Interviewer: A tyrosine on a β-strand sits in the middle of this site, on a cystatin-B-like protein from Comatulida. A 79-residue minibinder lays its second helix across it.

The target is: MAEPQMQATSRPMLGAVSDPAPANAEIQAMIEKVKDSVEKKVDRKLPVYKATQFCSQTVNGYKFFVKVDVGDNKFIHLELYKAISGELTLNSVEDNKTETDTLKK

The starting binder is: DEEEIERIKRYFRDELIEIYRFAAPNLSKENAREFIKVSVIVLKQQIYQYAKENGLEEYIDDFYDFIEDIRDRLLEELR

Backbone model:
């Protein structure tokens, strides 16, 4: 009796960006794979590099938008694309973010 | 209650099984395994949002454990 509403209301729509959720070990592992590229884009080493939140978006594959704590109360926002083939691409890095800056839609 | 929790678990299990049924015959073994792993990341986010919207935050870890167990079983099928 309550089941139809859960399926209808909780199913993500194709192309919609999710609300933010706490990061987890899988997201951390994913951003570690692009850390060198992130460091090149921000032109510095990031000894603190910890995912805190993420959004996802179903496309042809998945997009991930990740808020990363880089220490000293500073954050960066990453946009990643994970192809169905498994290839991971770093699409963009937004530097100089704060804890409260809205993660990209 | 227990019946509602089991229904929610079945819903997310069924979603992951549908993803597996697409991936297994259409992708290489390596690509299917990767697609399932990444899809679980997205399913966990859906679980998180659903649980918050419905006052089920105390069950989030139980839901995560459940979907991860299903993931691991399906990855064994793809070996």
């Amino acid at each position: 009796m309550a089941e139809p509403q859960m399926q209808a209301t909780s199913r993500p729509m194709l192309g919609a960006v999710s609300d933010p959720a706490p990061a987890n070990a899988e997201i951390q592992a994913m951003i570690e794979k692009v850390k060198d590229s992130v460091e090149k884009k921000v032109d510095r080493k990031l000894p603190v590099y910890k995912a805190t939140q993420f959004c996802s978006q179903t496309v042809n594959g998945y997009k991930f938008f990740v808020k990363v704590d880089v220490g000293d109360n500073k954050f960066i926002h990453l946009e990643l694309y994970k192809a169905i083939s498994g290839e991971l691409t770093l699409n963009s890095v937004e530097d100089n973010k704060t804890e409260t800056d809205t993660l990209k839609k | 209650d227990e019946e509602e929790i089991e229904r929610i678990k079945r819903y997310f299990r069924d979603e992951l099984i549908e993803i597996y049924r697409f991936a297994a015959p259409n992708l290489s073994k390596e690509n299917a395994r990767e697609f399932i792993k990444v899809s679980v990341i997205v399913l966990k986010q859906q679980i998180y949002q659903y649980a918050k919207e419905n006052g089920l935050e105390e069950y989030i870890d139980d839901f995560y454990d459940f979907i991860e167990d299903i993931r691991d079983r399906l990855l064994e099928e793809l070996r």

How should I read the results?

Designer: All structures and outcomes here are predictions, so experiments might show something different.

Interviewer: Would the E15S, L27E, K44G variant bind less well than the start?

Designer: Yes, it is predicted to bind less well. The binder gives up Glu15 and Lys44, which form salt bridges with target Arg11 and Glu26, and puts a charge where Leu27 meets the target's hydrophobic Ile84. Any of these could hurt, and no reliable pose emerges.

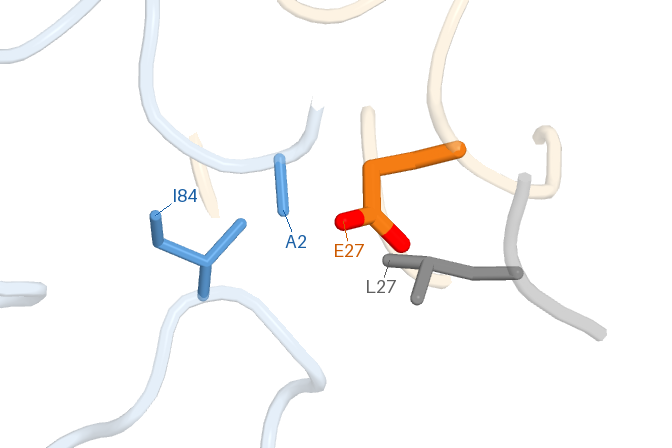
L27E near target Ile84, with the old side chain gray, the new one orange and target residues blue. Dashes in these pictures mark polar contacts in a single prediction; some don't hold up in repeat predictions, and the text doesn't count them.

Interviewer: Do I8R, V38F and S39F weaken the interaction?

Designer: Yes, the modelled interaction weakens, and the binder's placement becomes uncertain. Its Val38 and Ser39 lie against target Tyr62, the serine making a hydrogen bond. Two phenylalanines may crowd that surface, though I8R, near target Met6, could contribute.

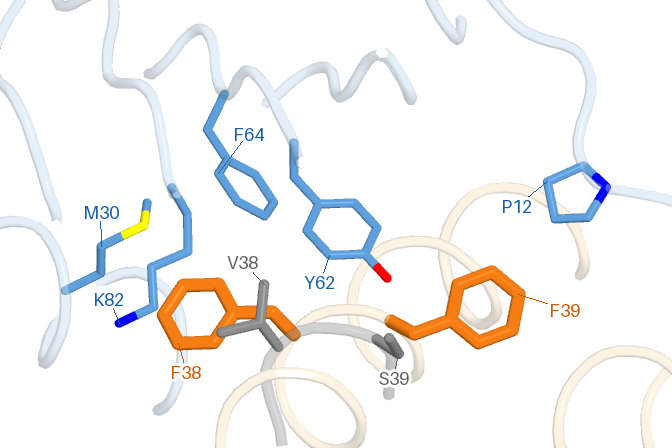
V38F and S39F with target Tyr62, Phe64 and Lys82.

Interviewer: I only have budget for improvements. Does Q45T with Y48F and Q49G qualify?

Designer: It doesn't; predicted binding goes down, with no dependable pose. Binder Gln45 hydrogen-bonds to target Ser18, Ser56 and nearby backbone, Tyr48 covers target Ala21 and Pro22, and Gln49 meets target Asp19. All three change together, and glycine may also loosen the helix.

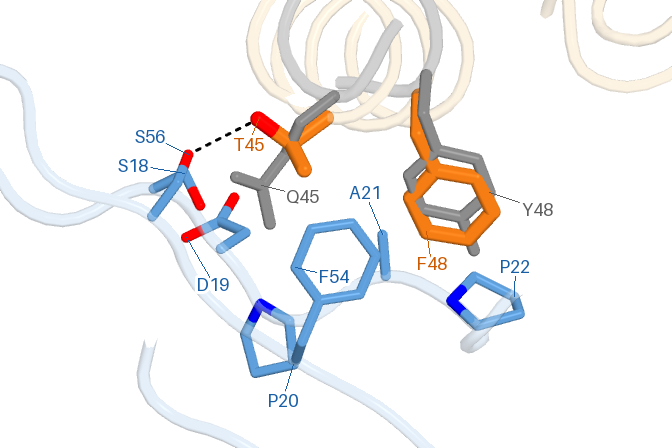
Q45T and Y48F with target Ser18, Ala21, Pro22 and Phe54.

Interviewer: Would you expect E53R to help the binder engage?

Designer: Yes, it should help greatly. Binder Glu53 sits near target Asp19, acid against acid. Arg53 only grazes target Ser10, so the gain probably comes from relieving repulsion. Binder Gln49 also gains hydrogen bonds to the target backbone at Asp19 and Pro20. This becomes the best design so far.

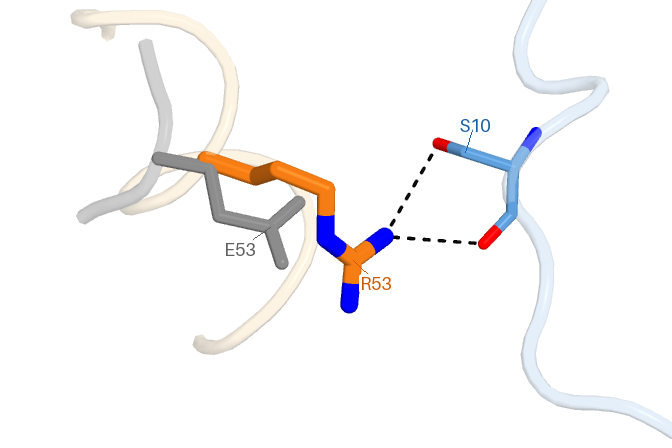
E53R with target Ser10.

Interviewer: What's the verdict on adding N31S, F35Y and V38A?

Designer: Favorable: much stronger predicted binding, so all three carry forward. Binder Ser31 adds a hydrogen bond to the backbone of target Ser85, and Tyr35 keeps a ring against target Tyr62 and Ile84. The smaller Ala38 still touches target Tyr62 and may let the helix settle, as binder Glu34 now reaches target Gly86. The credit can't be divided.

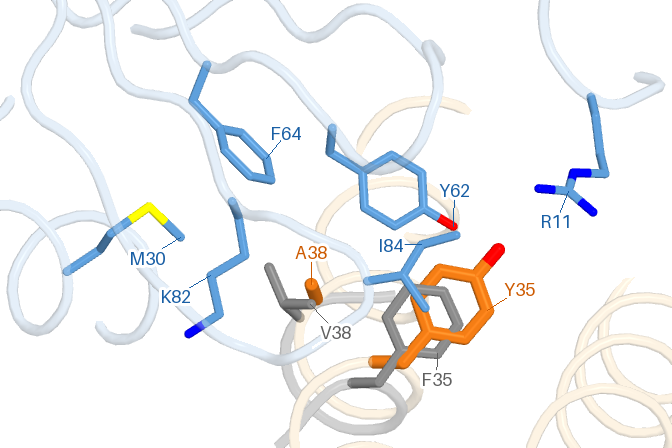
V38A and F35Y with target Tyr62, Phe64, Lys82 and Ile84.

Interviewer: Would L27Y, S39F and Y50N bind less well than the best design so far?

Designer: Yes, far less well in the prediction. Binder Phe39 cannot make serine's hydrogen bond to target Tyr62, and Asn50 loses tyrosine's packing against target Gln7 and Thr9. Tyr27 still meets target Ile84, but binder Ser31 lets go of target Ser85.

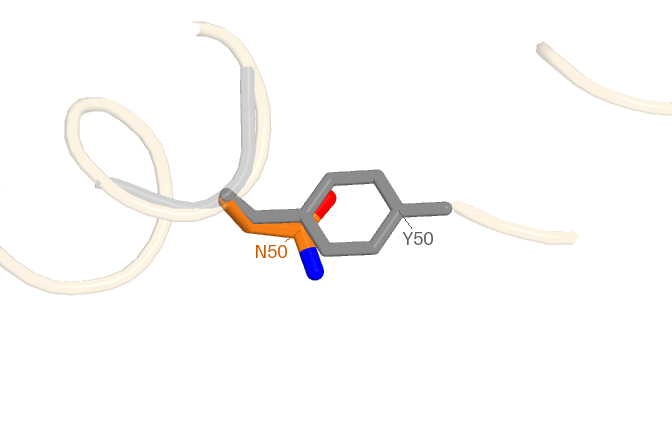
Y50N, with the old binder laid onto the new pose and no target residue close enough to draw.

Interviewer: Does Y50F alone weaken the interaction?

Designer: No, the computed interaction is essentially unaffected. The pose shifts, and the ring trades target Gln7 and Thr9 for Pro4. The hydroxyl seems dispensable, but without a gain the binder keeps Tyr50.

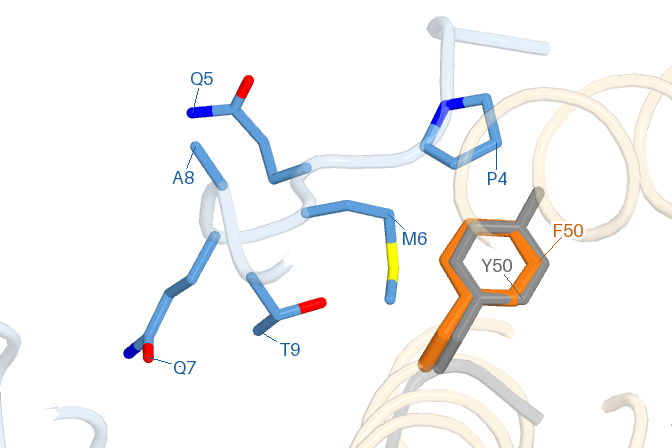
Y50F with target Pro4, Gln7 and Thr9.

Interviewer: Does I36V with R53E and I70V earn a place in my budget?

Designer: It doesn't; predicted binding drops sharply. Binder Glu53 again faces target Asp19, and Gln49 loses its bond to that residue's backbone. This fits the repulsion idea, although trimming two isoleucines that make no lasting target contact could also disturb the binder's own packing.

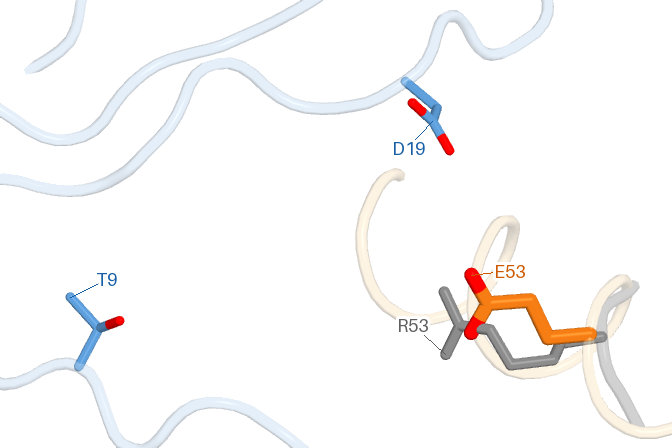
R53E with target Thr9 and Asp19.

Interviewer: Would you expect R7I, A38V and E68D to help?

Designer: No, they should hinder engagement considerably. Binder Val38 touches target Phe64 and Lys82 as well as Tyr62, yet Glu34 loses target Gly86, so the extra bulk may prop the helix away. The step also removes binder Arg7's contact with target Gln7, while Asp68 remains an acid beside target Glu26.

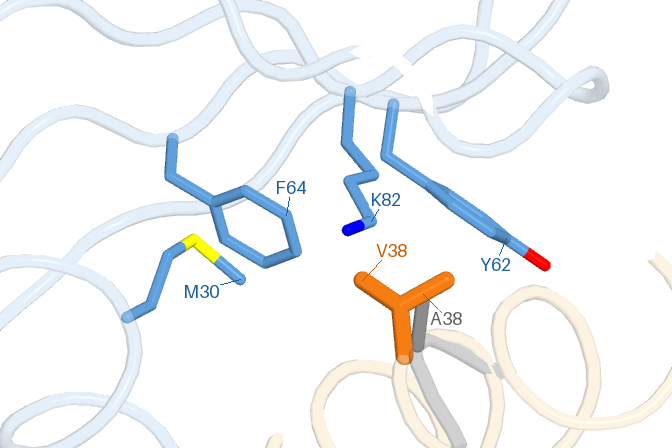
A38V with target Tyr62, Phe64 and Lys82.

Interviewer: What's the verdict on E3M, V40A and Y50F?

Designer: Favorable: stronger modelled binding, and all three are kept. Binder Phe50 now rests on target Met6, a good hydrophobic match. Neither Met3 nor Ala40 of the binder holds a target contact, and Y50F alone is neutral, so the contacts don't fully explain the gain.

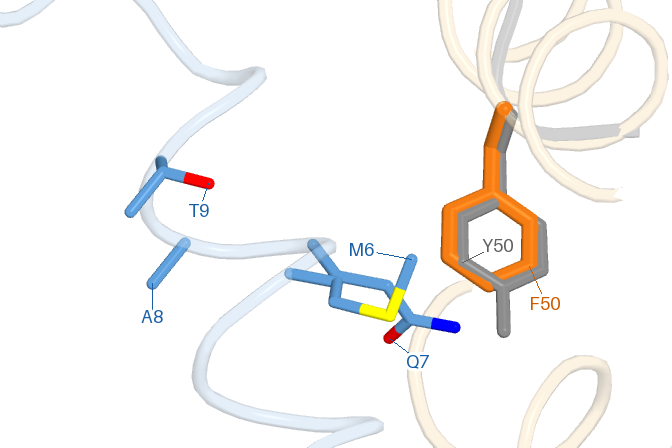
Y50F with target Met6, Gln7 and Thr9.

Interviewer: Would the Q49N variant bind less well?

Designer: No, it is predicted to bind about as well. The shorter amide keeps the hydrogen bond to target Asp19's backbone and loses the one to Pro20, while binder Gln45 rearranges its contacts, perhaps compensating. Gln49 stays.

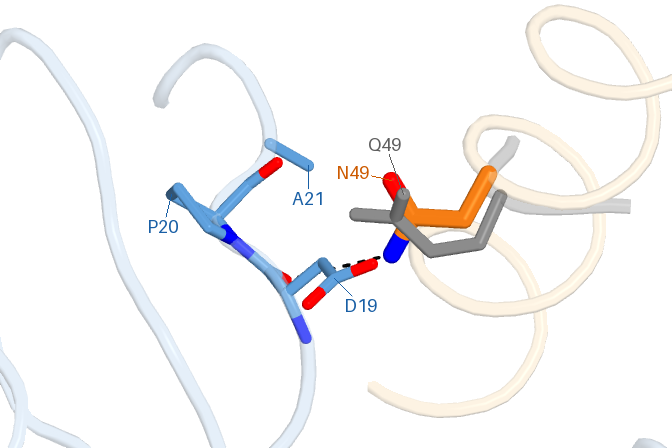
Q49N with target Asp19, Pro20 and Ala21.

Interviewer: Do Y11V, Q49N and E68N weaken the interaction?

Designer: No, the predicted strength hardly moves. Binder Asn68 removes a like charge near target Glu26, and in a shifted pose Val11 meets target Pro4 and Met6 instead of Gln7. But binder Ile41 loses target Ile27. Gains and losses may cancel, and nothing is kept.

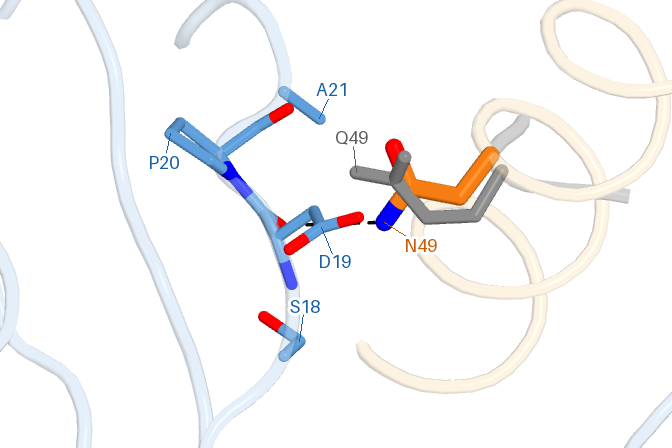
Q49N with target Ser18, Asp19 and Pro20.

Interviewer: Does E15D with F50W and R71Y qualify for my budget?

Designer: It doesn't; computed binding falls steeply. Binder Asp15 preserves the salt bridge to target Arg11, but Tyr71 forfeits the one to target Glu26, and the bulkier Trp50 leaves target Met6. Either loss could be responsible.

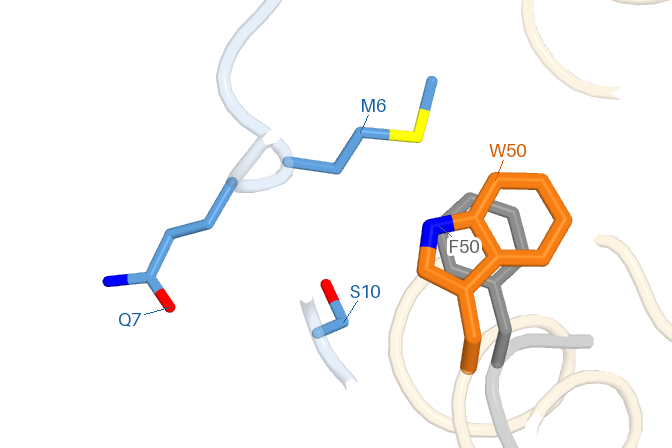
F50W with target Met6, Gln7 and Ser10.

Interviewer: Should I41W, R53Q and E68R help engagement?

Designer: No, they are expected to hinder it badly, and no trustworthy pose results. Binder Ile41 nestles among target Glu26, Ile27, Phe54 and Phe64, where tryptophan is plausibly too large. The other replacements can't be ruled out.

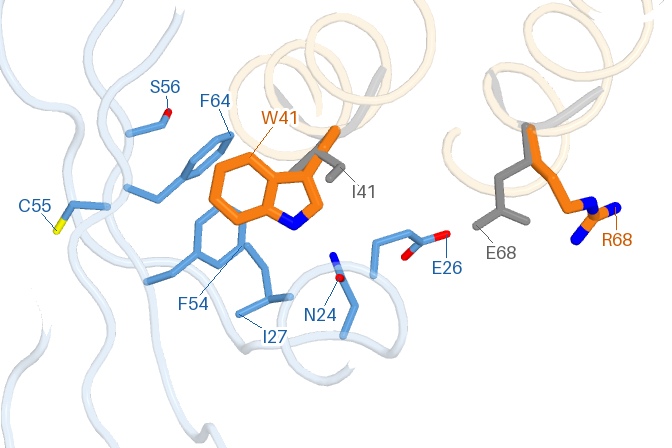
I41W and E68R laid onto the earlier design's pose, with target Glu26, Ile27, Phe54 and Phe64.

Interviewer: What's the verdict on Y11V, Q45A and Q49N?

Designer: Indifferent: no real change in predicted binding, so none is kept. Binder Ala45 still touches target Phe54 but loses all of glutamine's hydrogen bonds. Those may matter less than they appear to, or the shifted pose, with binder Val11 against target Pro4 and Met6, may compensate.

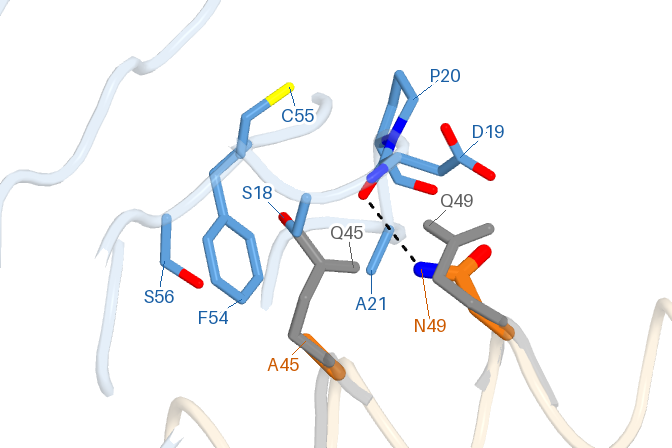
Q45A and Q49N with target Ser18, Asp19 and Phe54.

Interviewer: Would the Y11K, S39A, Q46A variant bind less well?

Designer: Yes, much less well, as modelled. Binder Ala39 still touches target Tyr62 but cannot hydrogen-bond to it, Lys11 loses tyrosine's contact with target Gln7, and Ala46 gives up a faint contact with target Pro12. The pose shifts too, so the missing serine hydroxyl is only one suspect.

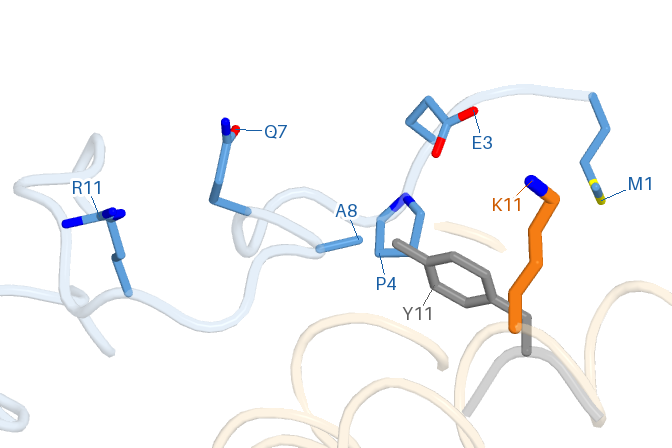
Y11K with target Glu3, Gln7 and Arg11.

Interviewer: Which design comes out best?

Designer: The one carrying E3M, N31S, F35Y, V38A, V40A, Y50F and E53R, predicted to bind far better than the start, with a confidently modelled interface.

Its sequence is: DEMEIERIKRYFRDELIEIYRFAAPNLSKESAREYIKASAIVLKQQIYQFAKRNGLEEYIDDFYDFIEDIRDRLLEELR

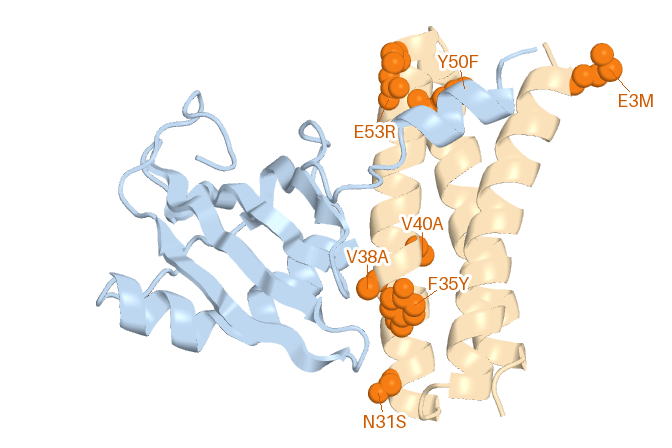
The final complex, with the target pale blue, the binder pale orange and side chains that differ from the start as orange spheres.

Interviewer: So what does this target want from a binder?

Designer: The predictions favor a helix that fits closely over target Tyr62 and Phe64. On the binder, that means an aromatic ring at 35, a small residue at 38, a hydrogen-bonding serine at 39, and medium-sized hydrophobic residues at 41 and 42. Along that helix, Ser31 and an amide at 49 bond to target backbone, while rings at 48 and 50 cover target Pro22 and Met6.

They also favor complementary charges: binder acids at 15 and 34 for target Arg11 and Lys82, and bases at 44 and 71 for target Glu26. Bulky rings at binder positions 38, 39 and 41 look risky, although that evidence comes from combined replacements. The clearest thing to avoid is an acid at binder position 53, beside target Asp19.